# Interface edits in a minibinder against PGRP2 amidase

Target, PGRP2 amidase: WRFYSLLLSLGQECPAIHPRCRWGAAPYKGRPTPLQLPLGFLYVHHTYVPASPCTTFARCAANMRSMQRFHQDTQGWDDIGYSFVVGSDGYVYEGRGWHRMGAHTRGRNSRGFGVAFVGNYTATLPTEAALRTVRDELPSCALRAGLLRPDYKVLGHRQLVHTDCPGDALFGLLRTWSLPHRSPP

Starting binder: GLTITLHVLESEKHRFNIIEYKDGNYVTYYVYKVDINSEDYESTLIKTLYTEKAFLAELEEIKRKY

Modelled complex:
Amino acid sequence: WRFYSLLLSLGQECPAIHPRCRWGAAPYKGRPTPLQLPLGFLYVHHTYVPASPCTTFARCAANMRSMQRFHQDTQGWDDIGYSFVVGSDGYVYEGRGWHRMGAHTRGRNSRGFGVAFVGNYTATLPTEAALRTVRDELPSCALRAGLLRPDYKVLGHRQLVHTDCPGDALFGLLRTWSLPHRSPP
Amino acid sequence: GLTITLHVLESEKHRFNIIEYKDGNYVTYYVYKVDINSEDYESTLIKTLYTEKAFLAELEEIKRKY
Repeated sequence: WRFYSLLLSLGQECPAIHPRCRWGAAPYKGRPTPLQLPLGFLYVHHTYVPASPCTTFARCAANMRSMQRFHQDTQGWDDIGYSFVVGSDGYVYEGRGWHRMGAHTRGRNSRGFGVAFVGNYTATLPTEAALRTVRDELPSCALRAGLLRPDYKVLGHRQLVHTDCPGDALFGLLRTWSLPHRSPP
Repeated sequence: GLTITLHVLESEKHRFNIIEYKDGNYVTYYVYKVDINSEDYESTLIKTLYTEKAFLAELEEIKRKY
């Protein structure tokens, strides 16, 4: 047997991810469905509500709690639907995470991670820090950990479901993303 | 802060990826068995562990079982 370890997240190759306990997440309701990894897709969303970008930890954390309450109490879901949420501060906020099936893209939750930018991006774009996090940093971390396939694809929510999500401006930018096929580690 | 570590335990026939999430005094280990014969190295979550002691014991159990 061979055993070795790789540090994937210490501010060099992975974005800072605020875990559920840091933003005050309520418990997951029910029994989570585990994912069979790696997944082949990253599905990009905007939250639409909250509509205002969050630029501080306190505001982003409050948005996470508000979305989780809405998803759990109003929609009747087990937890916040997204795998991850990204604030205008450029930080990633853990939703359901890498290991639990989401509720973000109908019919596709077992095949991809759902990542949402906080805000309404119909007419405006996320910050460059948030964009770089979702385009480059988060996928690079996931590839090294065996969470994403080397040939993964990035799709907007509206490519799969009848919706305006992730907003006209963000979707227009997303379509210009040329994500090269990455060699396996 | 949060640290993420990938631990790999492998032989000629088997591979296990264990993803460690450590935040202060809290740690979680997600143990995946990798199908090295699959095109995409598909992996299945076989166990979740909550202490370093349990993680080290799981490494010895894997070596014994496989």

All structures and binding effects described here were computed, not measured.

## The first strand and its surroundings

The first variant, T5Y, was classified as neutral for predicted affinity. In the binder's first strand, T5 had only grazed target residues S5 to L8. The larger tyrosine rested against target L7, but the pose shifted, and binder L2 and I19 lost contact with target I17 and L147, respectively. Gain and loss may have cancelled out, and the starting design remained the reference.

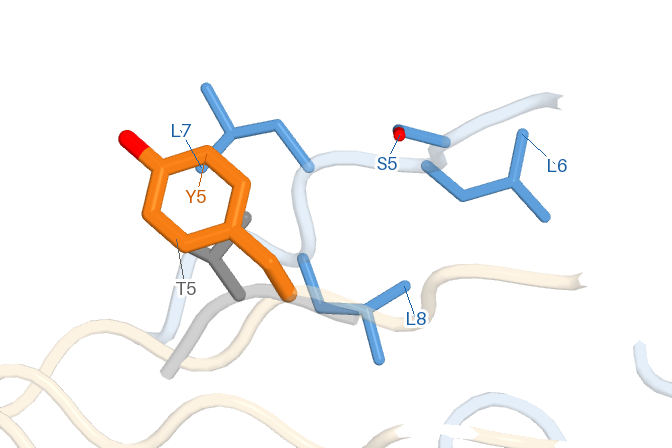
T5Y beside target S5, L6, L7 and L8, with the old side chain in gray, the new one in orange and target residues in blue. The close-ups each come from a single predicted structure, whose polar contacts are dashed; the text goes by what most predictions agree on, which may be fewer bonds.

For D23L+K63F, the predicted verdict was an impaired binder. D23, in the binder's second strand, had formed a salt bridge with target R22, while K63, in its helix, had lain against target W1. The variant could not be placed reliably on the target. Leucine cannot pair with an arginine's charge, which offered one explanation, but the effects of the two edits could not be separated.

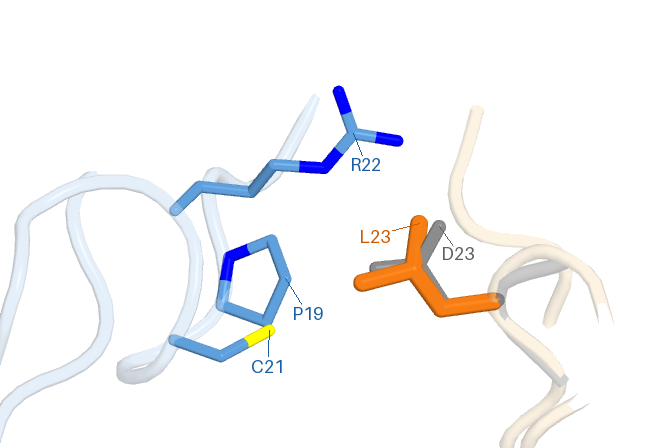
D23L laid onto the reference pose, near target P19, C21 and R22.

Modelled in complex with the target, I4V+S11N appeared to be a stronger binder. The smaller valine kept the first strand's backbone hydrogen bond with target L8 and its contacts with L8 and S9. In the following loop, asparagine met target W1 as serine had. The pose shifted, giving up contacts with target I17, W98 and L147, so the contacts did not explain the gain. This variant became the reference.

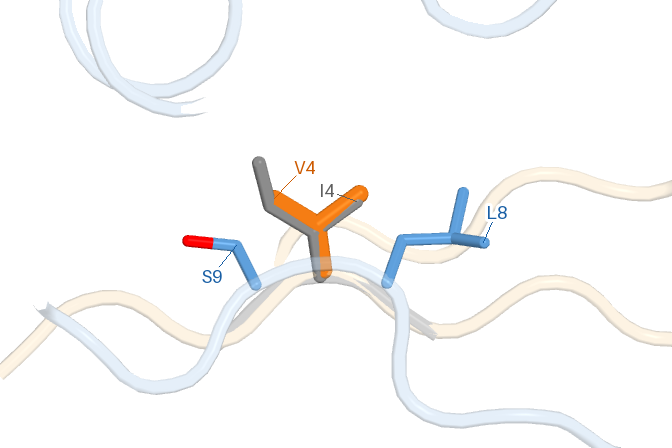
I4V beside target L8 and S9, with the old binder laid onto the new pose.

L6E+H7T+R15Y+Y32R was classified as strongly reducing predicted affinity. Binder L6 had paired its backbone with target L6 and touched target L8 and P180, while binder H7 had contacted target F3 and hydrogen-bonded to S5. Binder R15 and Y32, in the second and third strands, had been marginal. No dependable complex emerged. A charge in the nonpolar surroundings of position 6 was a plausible cause, though none of the edits was tested alone.

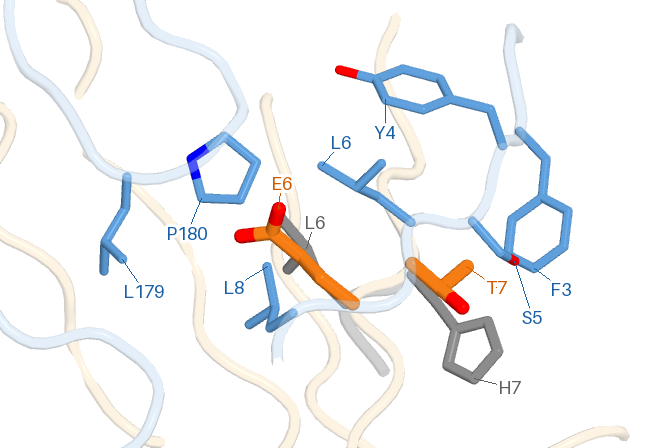
L6E and H7T laid onto the reference pose, near target F3 to L6, L8, L179 and P180.

## The outer strands and the helix

The computed verdict on T28V+N37E+E42D+L45F was an improved binder. None of the replaced residues had been in steady contact with the target. Afterwards, binder V28 and E37 still were not, and D42 only brushed target S183, but F45 in the fourth strand settled against target P150 and D151. In the shifted pose, binder L2 gained a backbone hydrogen bond with target L10 and contacts with L10 and A145, while binder F16 left target W1. All four edits were carried into the new reference.

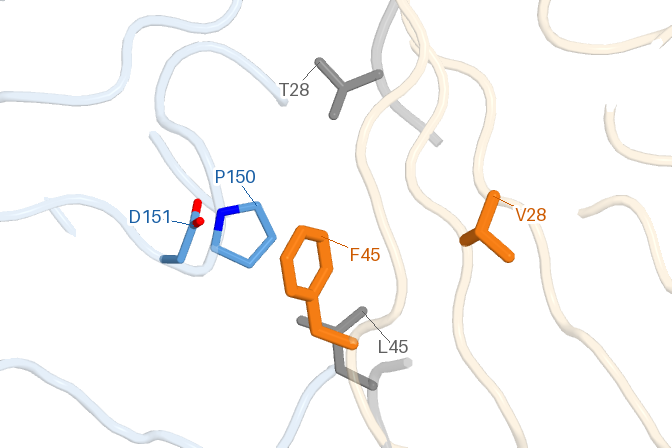
L45F and T28V, with target P150 and D151 drawn and the old binder laid onto the new pose.

In the model, the helix variant L59M seemed a much weaker binder. Methionine contacted target F3 just as leucine had, yet the pose moved and binder L2 lost its backbone bonds with target L10 and G11. Branched leucine may have seated the helix more firmly than flexible methionine, although the local contact did not account for so large an effect.

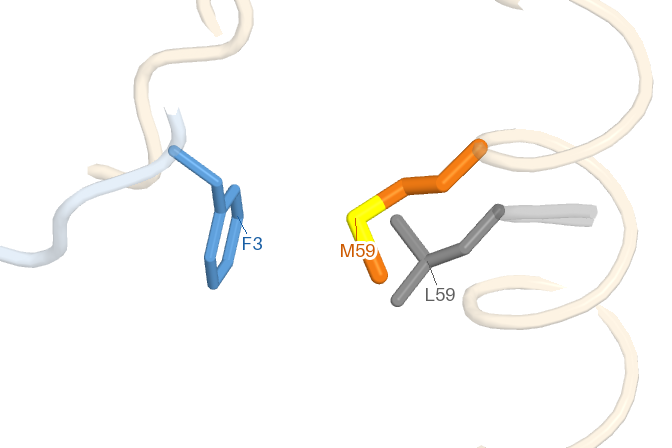
L59M beside target F3, with the old binder laid onto the new pose.

D23H was classified as sharply lowering predicted affinity. In the reference, the aspartate hydrogen-bonded to target H99, whereas histidine found no lasting partner, and binder L2 came away from target L10. Together with the earlier variant containing D23L, this suggested that an acidic side chain suited the position.

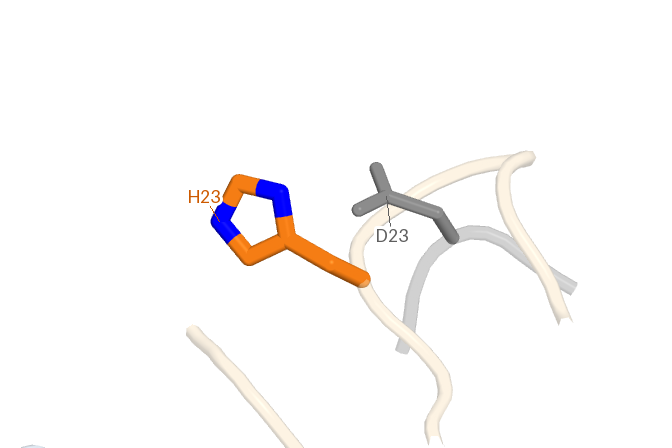
D23H, with no target residue close enough to be drawn.

For the reversion F45L, the predicted verdict was an impaired binder. Leucine did not keep the contacts with target P150 and D151, and binder L2 again lost target L10. This variant isolated position 45 from the earlier group of edits and indicated that phenylalanine contributed, probably because its broad ring could reach and cover a proline.

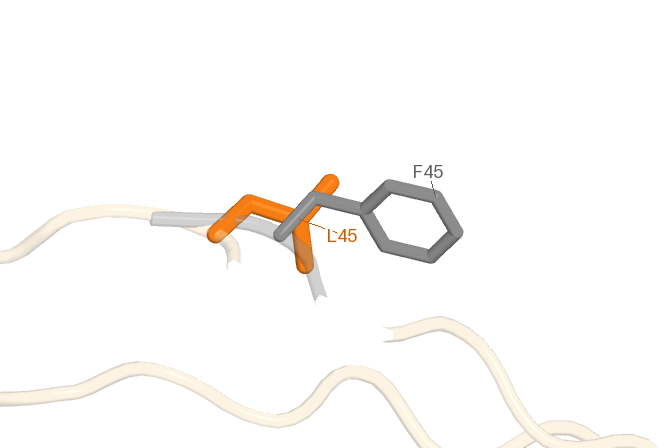
F45L, with no target residue within drawing range.

## The W1 patch and the face of the sheet

Modelled with the target, N11T appeared to bind far more weakly. Both side chains touched target W1, so that contact left the result unexplained. The pose shifted, and binder L2 lost its backbone pairing with target L10 and G11. Threonine, which branches close to the backbone, may have fitted this loop less well than serine or asparagine.

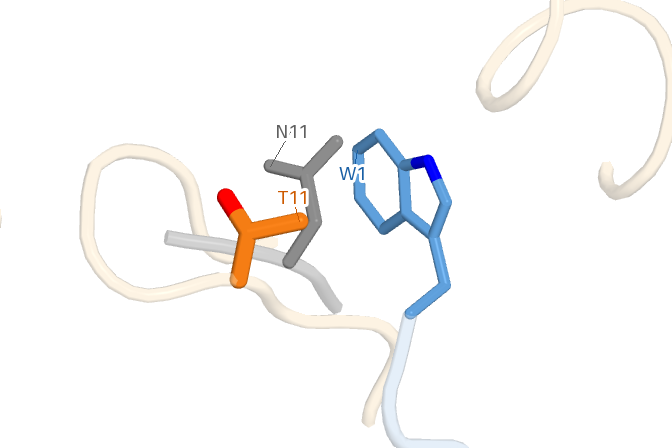
N11T beside target W1, with the old binder laid onto the new pose.

Y21K+F45V fell into the affinity-reducing class in the prediction. Binder Y21, in the second strand, had lain across target A145 and G146, but lysine only skimmed L143 and G146. Valine at position 45 lost target P150 and D151. A new hydrogen bond from binder N17 to target D151 apparently did not make up for the removal of both rings.

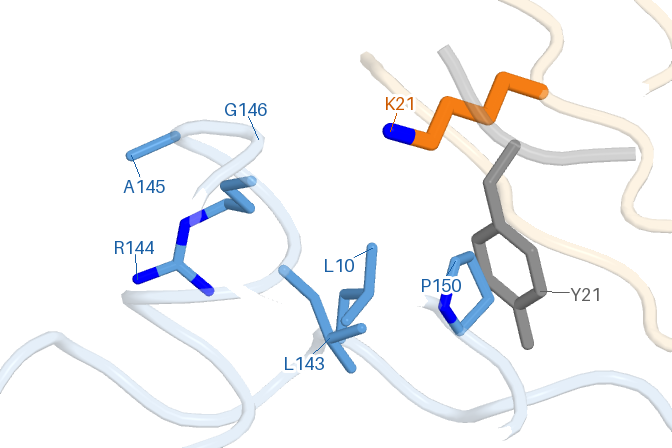
Y21K among target L10, L143 to G146 and P150.

The computed verdict on Y21L was an impaired binder. Leucine made only glancing contact with target A145 and G146. Binder N25 lost target L37 and P38, although binder V27 and F45 reached P38. With F45 retained this time, the result implied that tyrosine mattered in its own right and that a smaller hydrophobic side chain was not enough.

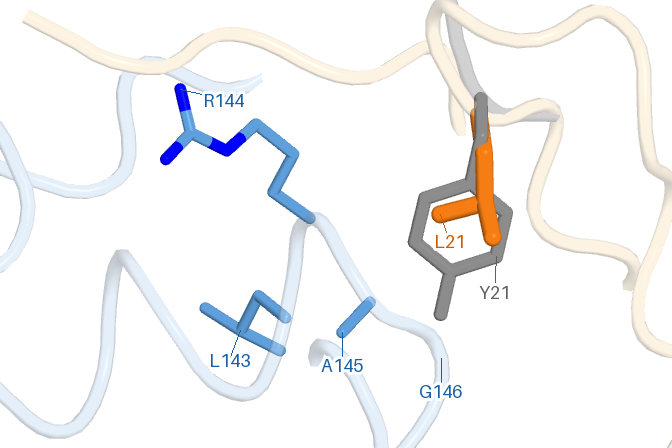
Y21L beside target L143 to G146, with the old binder laid onto the new pose.

In the modelled complex, F45M+T48I seemed a weaker binder. Both fourth-strand positions disengaged, 45 from target P150 and D151 and 48 from target P38. The loss could not be assigned to either edit, but methionine, like leucine and valine, failed to reproduce the contacts of the aromatic ring.

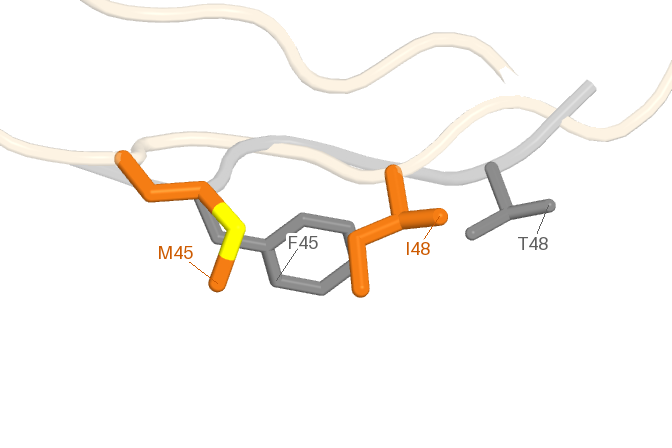
F45M+T48I, with no target residue near enough to be shown.

I62V was classified as reducing predicted affinity. The shorter helix side chain still met target W1, but the pose changed and binder L2 lost target L10 and A145. Isoleucine's extra carbon may have given a closer fit against the tryptophan.

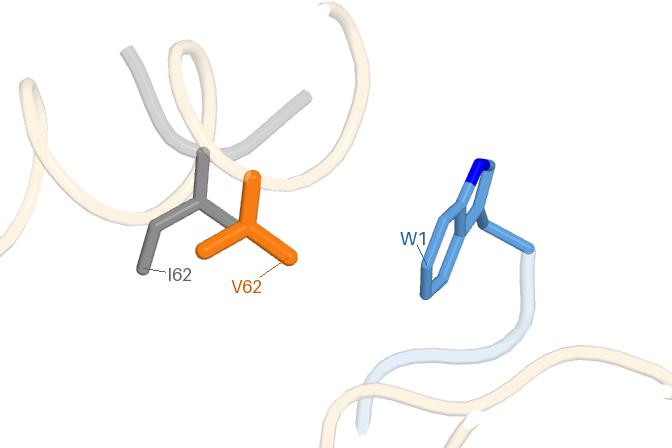
I62V beside target W1, with the old binder laid onto the new pose.

## The paired strand and the polar rim

For G1E+V8I+N25D+Y50R, the predicted verdict was a severely impaired binder. Isoleucine preserved position 8's backbone bond and contact with target Y4, and position 1 lost only a faint touch on target G11. Binder loop residues N25 and Y50 had both contacted target L37 and P38, and had hydrogen-bonded to the backbone of target G146 and P38, respectively. Their charged replacements made no steady contact, which pointed to the loop edits without isolating them.

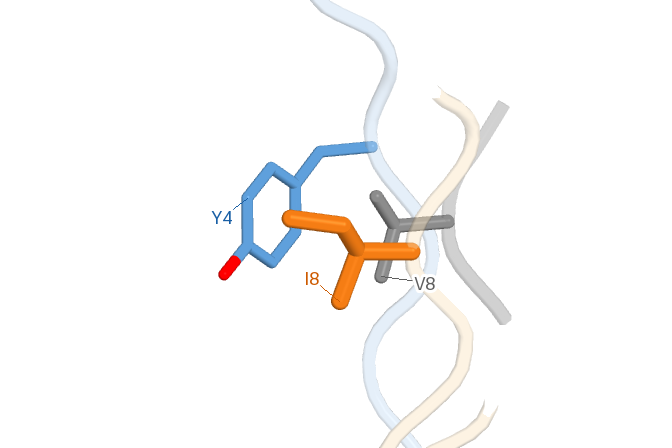
V8I beside target Y4, with the old binder laid onto the new pose.

Modelled on the target, V8S appeared to be a much weaker binder. Serine lost both the backbone hydrogen bond and the side-chain contact with target Y4, touching F3 instead, and binder L2 unpaired from target L10 and G11. Valine and isoleucine favor an extended strand and offer a nonpolar surface, which may be why they held this pairing while small, polar serine did not.

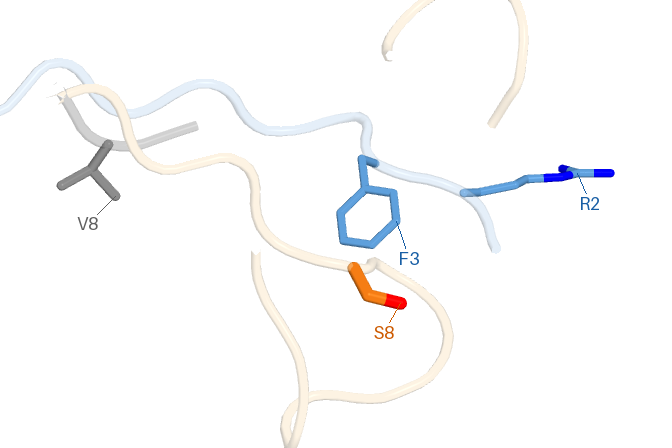
V8S near target R2 and F3, with the old binder laid onto the new pose.

The double reversion D42E+F45L was classified as lowering predicted affinity. Loop residue 42 exchanged its slight contact with target S183 for a contact with F41 and a salt bridge with R111, while position 45 again disengaged. The outcome resembled that of F45L alone, so the salt bridge seemingly did not compensate for the missing ring.

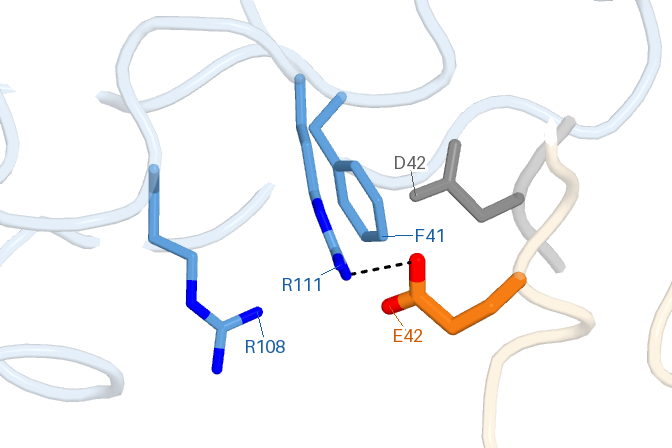
D42E near target F41, R108 and R111, with the old binder laid onto the new pose.

The computed verdict on D23E was a greatly improved binder. In place of aspartate's hydrogen bond to target H99, glutamate lay against target H18 and R22, hydrogen-bonding to the first and forming a salt bridge with the second. The pose shifted, and binder L2 traded target L10 and G11 for A16, H18 and Y91, so the pairing lost in many weaker variants was not itself essential. Aspartate had also reached R22 in the starting design, but the longer side chain may have allowed that charge pair in a better overall fit. The edit was kept.

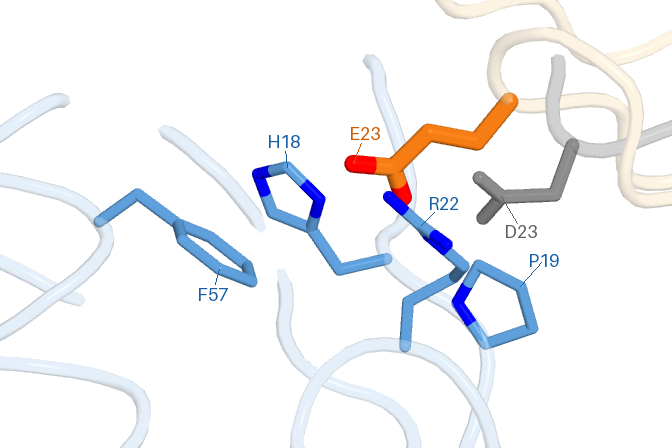
D23E among target H18, P19, R22 and F57, with the old binder laid onto the new pose.

## The interface as a whole

The best design overall carried I4V+S11N+D23E+T28V+N37E+E42D+L45F. It was predicted to bind far better than the starting design, with a confidently modelled interface.

Final binder: GLTVTLHVLENEKHRFNIIEYKEGNYVVYYVYKVDIESEDYDSTFIKTLYTEKAFLAELEEIKRKY

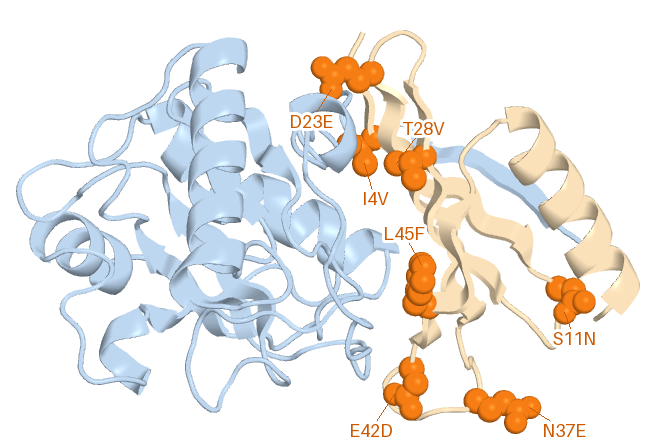
The final complex, with the target in pale blue, the binder in pale orange and side chains that differ from the start as orange spheres.

The predictions favored a binder whose first strand paired with the target's N-terminal segment, from R2 to S9, through the backbone of binder V4, L6, V8 and E10, with nonpolar side chains at positions 4, 6 and 8. Target W1 and F3 were covered by binder H7, L9 and N11, together with F55, L59, I62, K63 and Y66 in and just after the helix. Here the models preferred asparagine at 11, leucine at 59 and isoleucine at 62 even to similar residues.

Across the sheet, they favored glutamate at binder position 23, facing target H18 and R22, and aromatic rings at 21 and 45. Those rings were tested in an earlier pose; in the final one, Y21 met target I17, P19, E94 and W98, and F45 met target H99. Binder Y30 and Y32 also lay against H99, and binder D40 paired with target R149.

The predictions argued against serine at 8, loss of the acid at 23, and non-aromatic residues at 21 or 45. Less firmly, because the edits came in groups, they also argued against charges at 6, 25 and 50.